User: The target is the Obg domain of the GTPase Obg from Borrelia turicatae.

Target sequence: HTFKDSLNITVSSGSGGAGCVSFLRERFKAKGGPDGGDGGRGGNVVFKVKPDLKTLSFYKNGQKLAANNGKPGMGSRKSGASGEDLVIFVPPNTRVYDVFTDSMLFELQNFDDEVIALKGGRGGLGNVNFKSSTKRTPRFAQPGESGTTLDLRLELVLI

Starting minibinder: MIKNNKLDEEDKKIIKEIEKKYEEGRIKDVAKLLKKLEKRGVKLSKSFREQLKKGNKERVKVYLHFLLLQAKNN

This is the structural model for those sequences.
Amino acid sequence: HTFKDSLNITVSSGSGGAGCVSFLRERFKAKGGPDGGDGGRGGNVVFKVKPDLKTLSFYKNGQKLAANNGKPGMGSRKSGASGEDLVIFVPPNTRVYDVFTDSMLFELQNFDDEVIALKGGRGGLGNVNFKSSTKRTPRFAQPGESGTTLDLRLELVLI
Amino acid sequence: MIKNNKLDEEDKKIIKEIEKKYEEGRIKDVAKLLKKLEKRGVKLSKSFREQLKKGNKERVKVYLHFLLLQAKNN
């Protein structure tokens, strides 16, 4: 058992899934209008206080942790599933710093405090979202937005 | 980030608009809104300003997120 009051981790939010390019299949038409659904969002990185934790010893210095990516969109306006969030439990009175800038980003002080440290990337819009009077069958969709990776320093604030 | 004790409702509106304009790639609008915050007495960290100047979109997005989070919790 070693007490840890400071350590570094690398965390990544998930990327969003790509939007879909798809078209309705109708009996009397060669190609129907667009029906591509959106990609799902990437998972967030969430810090949450767990009051019975006393130290940061659960984590290894330099540990890499990642949330899941969102899934691509599908036809019939069906959205891709969102990626599962990454939850990082810390003791009360934990400060979180951006290693790159050495700036404090946030502090978790109280029971049940919770912070979304990194948002997952947005899912890409499917082609259904780009229909207009001049572009009735758009043949493009948005890619998903990439997730974000940060190197963080976690520090316990002792009395 | 921001070293402030309290943000009023107008400050919070400006911060949300900064996020919107930054997502739209309208950097000149972001700069004007940041100056507006400074005139209102809101100090932005040196690190935030440096990342905005460098065009590090991922880092700026993270800092805007925490700026808005601080506004909600004040």

Expert: Nothing here comes from an assay, so every structure and every change in binding is a computed prediction.

User: How does binding shift, if at all, with the binder replacements Q51→R + V62→A?

Expert: It is predicted to stay about the same. Binder position 51, in helix 3, gains a positive charge, and position 62, in helix 4, loses hydrophobic bulk. Neither version has a reliable placement on the target, so there are no contacts to compare. The starting design remains the parent sequence, the best so far, on which each trial is built.

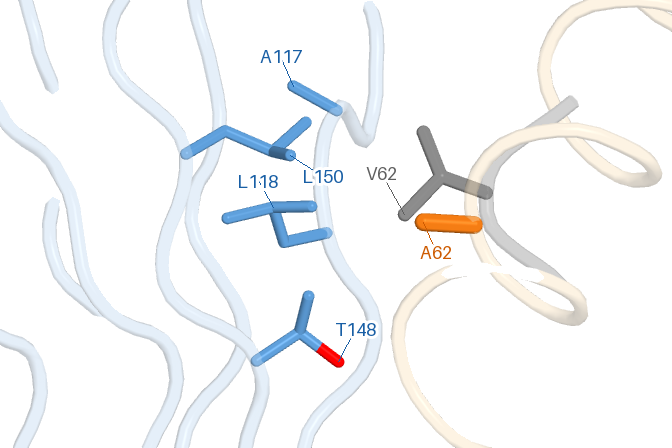
Binder V62→A is shown with target A117, L118, T148 and L150, with the old side chain gray, the new one orange and target residues blue. In every panel, a dashed line is a polar contact in that particular model; the description keeps to bonds found in a majority of the models.

User: Would you categorise Y63→F + L69→F as affinity-enhancing, affinity-reducing or affinity-neutral?

Expert: Affinity-neutral, by prediction. In the binder's helix 4, position 63 keeps its ring but loses its hydroxyl, while position 69 becomes aromatic. The binding arrangement is still uncertain, and the parent sequence stays.

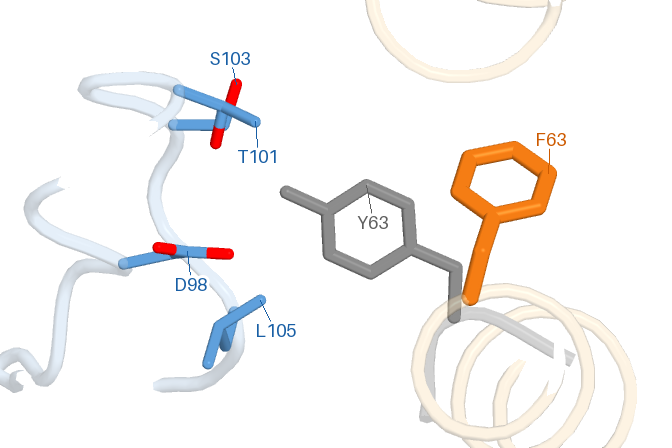
Binder Y63→F is shown with target D98, T101, S103 and L105.

User: Can I order N56→D + R59→K without worrying about losing binding?

Expert: Yes, predicted binding holds roughly steady, though neither version docks convincingly. Binder loop position 56 becomes acidic at a similar size, and position 59 in helix 4 stays positive. Neither replacement is carried forward.

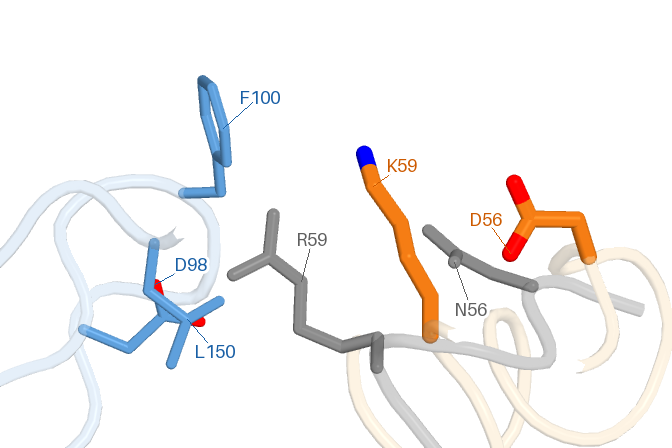
Binder N56→D + R59→K is shown with target D98, F100 and L150.

User: Does binding shift with E58→Q + R59→I + Y63→S?

Expert: The predicted shift is downward. The binder's helix 4 loses a negative charge, a positive charge and an aromatic ring together. With no trustworthy contacts before or after, the cause is open, and the parent sequence stays.

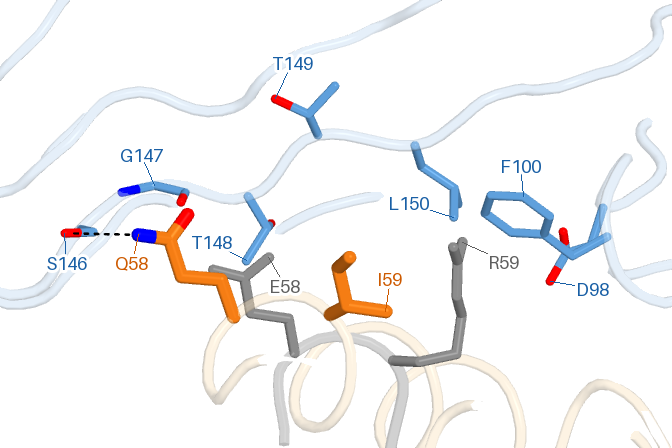
Binder E58→Q + R59→I is shown with target D98, F100 and S146 through L150.

User: How would you categorise E58→Q + Y63→H + H65→F?

Expert: As affinity-reducing in the model. Along the binder's helix 4, an acid becomes an amide, tyrosine gives way to a smaller ring, and position 65 loses its side chain's ability to hydrogen bond. The placement is too uncertain to explain the drop, and none is kept.

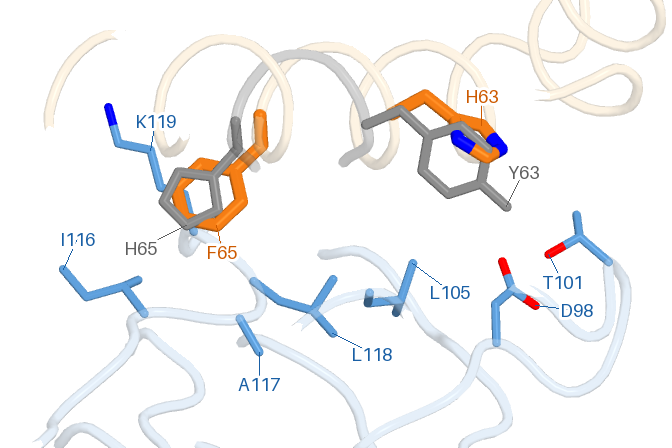
Binder Y63→H + H65→F is shown with target D98, T101, L105 and I116 through K119.

User: Could I order E58→R + R59→H + V62→I and keep binding?

Expert: No, binding is expected to drop. These replacements in the binder's helix 4 reverse the charge at 58, largely remove it at 59 and add bulk at 62. No dependable interface emerges to show which matters, so the parent sequence stays.

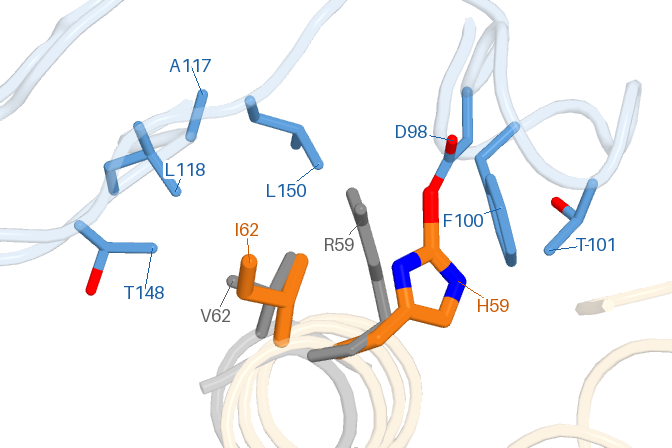
Binder R59→H + V62→I is shown with target residues including D98, F100, L118 and L150.

User: Which way, if any, does K61→E + Y63→R + H65→F move binding?

Expert: Downward, according to the prediction. The binder's helix 4 has its charge reversed at 61, a ring exchanged for a flexible cation at 63 and a nonpolar ring placed at 65. Docking remains unresolved, leaving the loss unexplained, and the set is discarded.

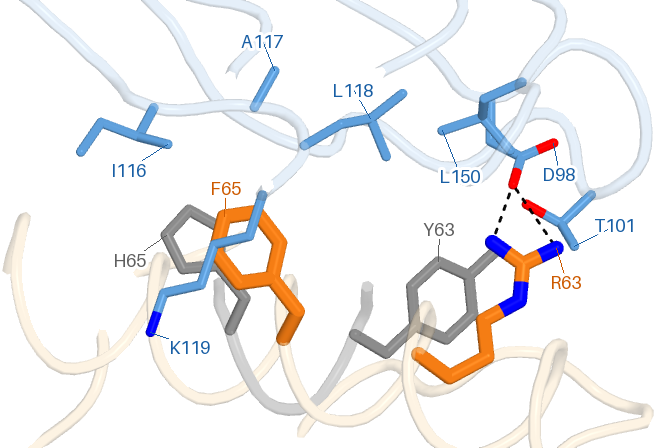
Binder Y63→R + H65→F is shown with target residues including D98, T101, I116 and K119.

User: Is V62→P + F66→R affinity-enhancing, affinity-reducing or affinity-neutral?

Expert: It is predicted to be affinity-reducing. Proline lacks the backbone hydrogen that a helix relies on, and arginine puts a charge where the binder had a hydrophobic ring. Either could plausibly harm helix 4 as a binding surface, but there are no reliable contacts to confirm that. The parent sequence stays.

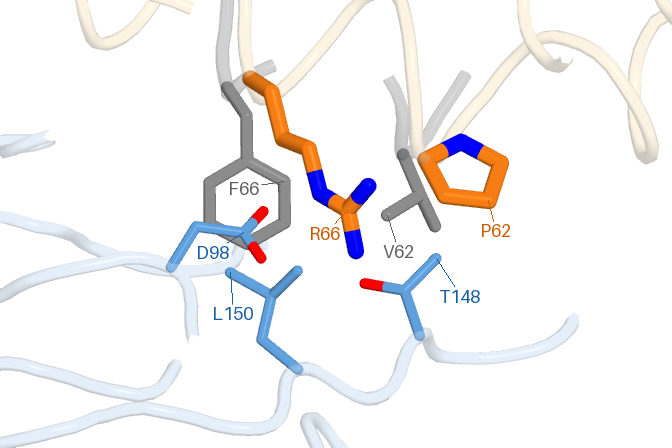
Binder V62→P + F66→R is shown with target D98, T148 and L150, with the old binder overlaid on the new pose.

User: Is K61→E + Y63→F + Q70→V safe to order as far as binding goes?

Expert: No, modelled binding falls, again without a settled placement. All three lie in the binder's helix 4. Y63→F also appears in an earlier neutral pair, which casts some suspicion on the charge reversal at 61 or on valine, a poor helix former, at 70. Nothing isolates either, and the starting design is still the parent sequence.

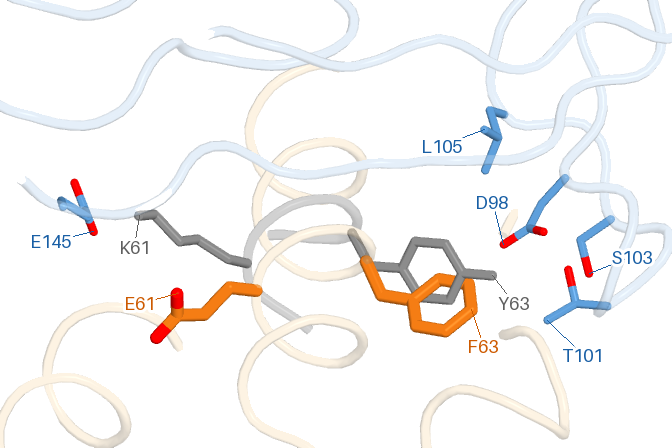
Binder K61→E + Y63→F is shown with target D98, T101, S103, L105 and E145.

User: How does binding respond to M1→I + S47→G?

Expert: It shifts upward in the prediction, and the previously unplaced binder now has a defined position. Binder I1, in the N-terminal loop, only grazes target E107, while the backbone of binder G47, in helix 3, hydrogen bonds to target S103. Removing the serine side chain may let that helix approach more closely, though the credit cannot be divided. Both replacements enter the parent sequence.

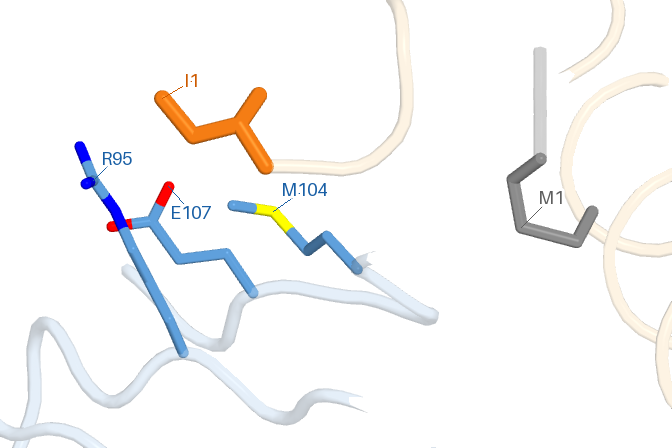
Binder M1→I is shown with target R95, M104 and E107, with the old binder overlaid on the new pose.

User: Which category fits K3→F + Q51→V + H65→Y?

Expert: Affinity-enhancing, as computed. In helix 4, binder H65 hydrogen bonds to the backbone of target I116. Y65 keeps such a bond and also rests against target I116 and K119, so its larger ring may add buried surface while preserving a polar link.

In helix 3, binder Q51 lies against target F100 and T101, which the shorter V51 only brushes. Binder loop position 3 has no consistent contact before or after, and binder Y63 loses its contact with target S103. Y65 is the likeliest contributor, but that is an inference. All three are carried forward.

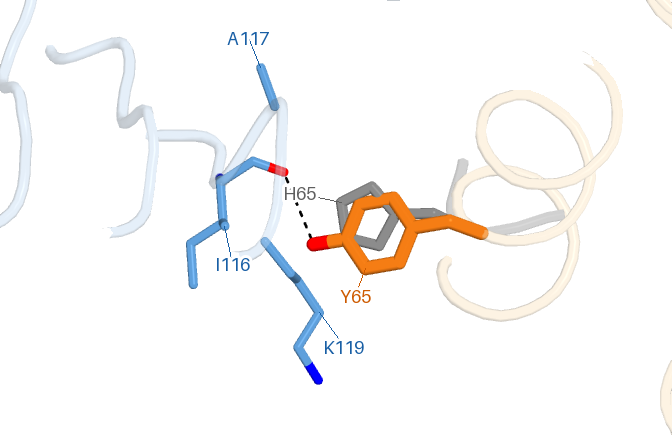
Binder H65→Y is shown with target I116, A117 and K119.

User: Can I order I2→S + E58→K without sacrificing binding?

Expert: Yes, binding is predicted to improve. Binder I2 only skims target L105 and F106, whereas S2 forms a backbone-to-backbone hydrogen bond with E107, in a target strand. That bond does not use the serine hydroxyl, so the smaller residue may simply let the loop lie along the strand. In helix 4, binder position 58 trades a faint contact with target T148 for faint ones with S146 and G147.

Binder I1 also gains contact with target F106 and a backbone hydrogen bond to target D113. Binder L69 meets target V115, although binder Y63 loses its hydrogen bond to target D98. The pair joins the parent sequence, with their separate effects unknown.

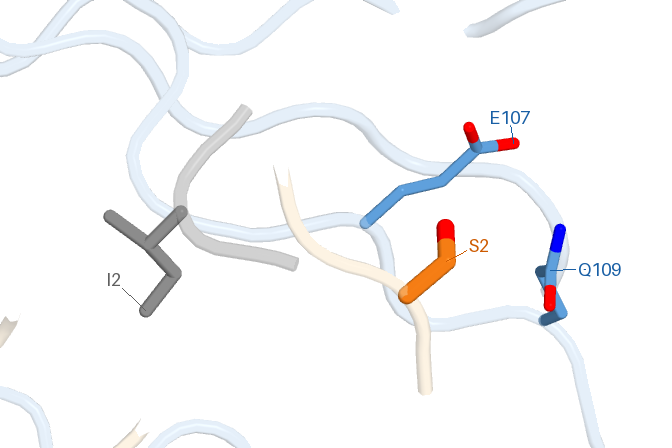
Binder I2→S is shown with target E107 and Q109, with the old binder overlaid on the new pose.

User: What shift, if any, comes with F3→Y + Y63→H?

Expert: A large downward shift is predicted. Contacts at the replaced positions do not explain it: either ring at binder position 3 lies against target F106, and binder H63 still touches target T101 while adding a hydrogen bond to D98.

The losses are elsewhere. Binder I1 leaves target F106 and leans on D113, binder N4 loses its hydrogen bond to the target's M104 backbone, and binder L69 parts from target V115. These changes may outweigh the new bond. The parent sequence stays.

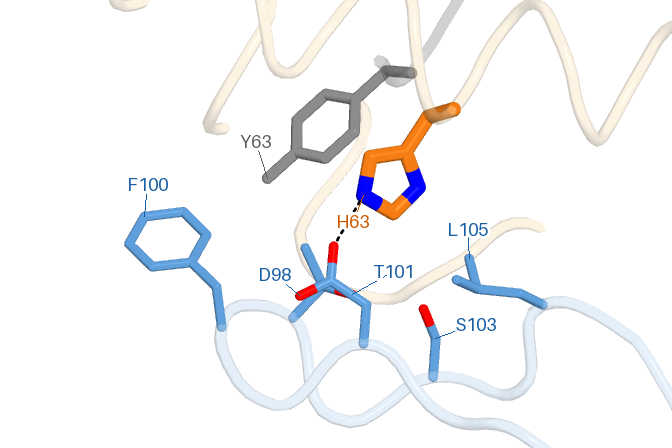
Binder Y63→H is shown with target D98, F100, T101, S103 and L105.

User: How do you classify F3→V + Y65→D for affinity?

Expert: As reducing predicted affinity. Binder V3 loses the hold that F3 has on target F106. Binder Y65 contacts target I116, A117 and K119 and hydrogen bonds to the I116 backbone, but D65 retains only the K119 contact.

The binder also moves. Its V62 gains contact with target L118 and its Y63 hydrogen bonds to target D98 and T101, but its I1 loses target L108, D113 and V115. The short side chains probably cannot cover the surfaces that the rings reach. Neither is kept.

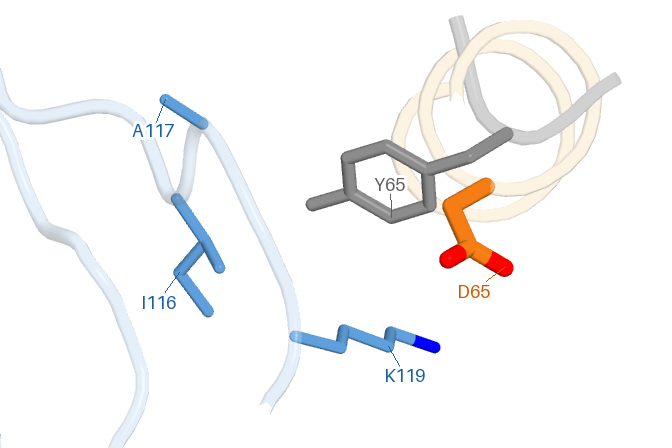
Binder Y65→D is shown with target I116, A117 and K119.

User: Can I order N4→G + E50→M and expect binding to hold?

Expert: Yes, it should improve, going by the model. In helix 3, binder E50 has no lasting contact, while M50 settles against target T101. A flexible, nonpolar chain may suit this target loop better than a charged one. Binder loop residue N4 gives up its hydrogen bond to the backbone of target M104, which G4 scarcely reaches.

Elsewhere, binder L44 meets target L105, binder V51 meets target F100, and binder K58 hydrogen bonds to the target's S146 backbone. Binder V62 and L69 lose contact with target L150 and V115, respectively. The gain may reflect a better overall fit, and both replacements enter the parent sequence.

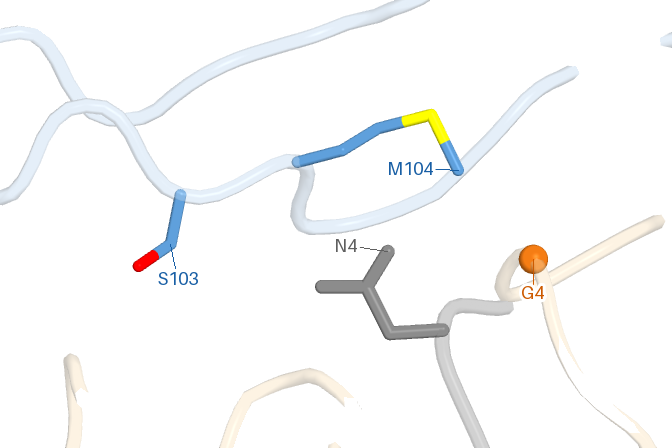
Binder N4→G is shown with target S103 and M104.

User: How does D29→E + E38→D shift binding, if at all?

Expert: Sharply downward, by prediction. Both positions lie in the binder's helix 2, stay acidic and have no regular target contact before or after, so the effect seems indirect. Binder I1 loses its contact with target L108 and its hydrogen bond to D113, and binder S2 loses its backbone pairing with target E107. Binder G47 gains a backbone hydrogen bond to target S103, and binder M50 reaches target F100.

A loosened N-terminus may account for the drop, though the contacts do not show how these replacements would cause it. The parent sequence stays.

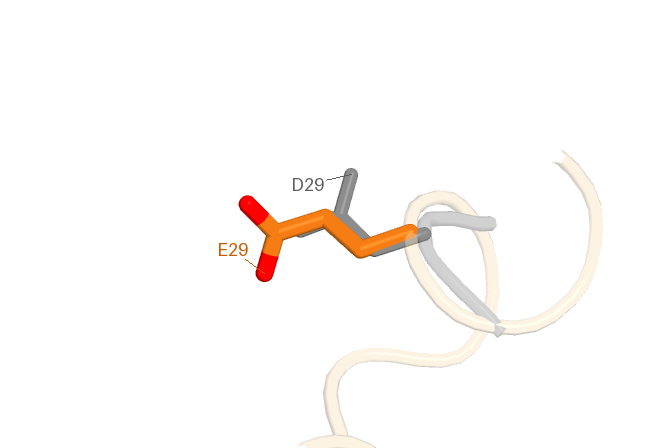
Binder D29→E is shown with the old binder overlaid on the new pose and no target residue near enough to draw.

User: Which design is best overall?

Expert: The one carrying M1→I + I2→S + K3→F + N4→G + S47→G + E50→M + Q51→V + E58→K + H65→Y. It is predicted to bind far better than the start, with a confidently modelled interface.

Its sequence: ISFGNKLDEEDKKIIKEIEKKYEEGRIKDVAKLLKKLEKRGVKLSKGFRMVLKKGNKKRVKVYLYFLLLQAKNN

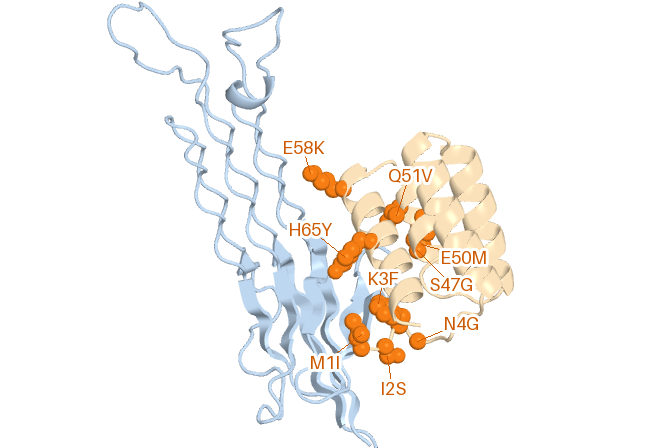
The whole complex is shown with the target pale blue, the binder pale orange and side chains that differ from the start as orange spheres.

User: What does this target want from a binder?

Expert: The predictions favor an N-terminal loop fitted against the target's strands. Hydrophobic binder I1 covers target F106, L108 and V115, and its backbone bonds to D113. Small binder S2 pairs with the target's E107 backbone, and aromatic binder F3 lies on target F106. In and near helix 3, nonpolar binder L44, M50 and V51 meet target L105, T101 and F100, respectively.

On helix 4, they favor positive side chains followed by hydrophobic and aromatic ones. Binder K58 hydrogen bonds to target S146, and binder R59 forms a salt bridge with target D98. Binder V62 meets target L118, and binder F66 covers target L105, F106 and A117. Tyrosines combine packing with hydrogen bonds, from binder Y63 to target D98 and T101, and from binder Y65 to the target's I116 backbone.

The predictions argue against proline in helix 4, against losing the rings at binder positions 3, 63, 65 and 66, and against even conservative replacements that dislodge the N-terminus. Because every trial combines replacements, these preferences for individual positions remain inferences.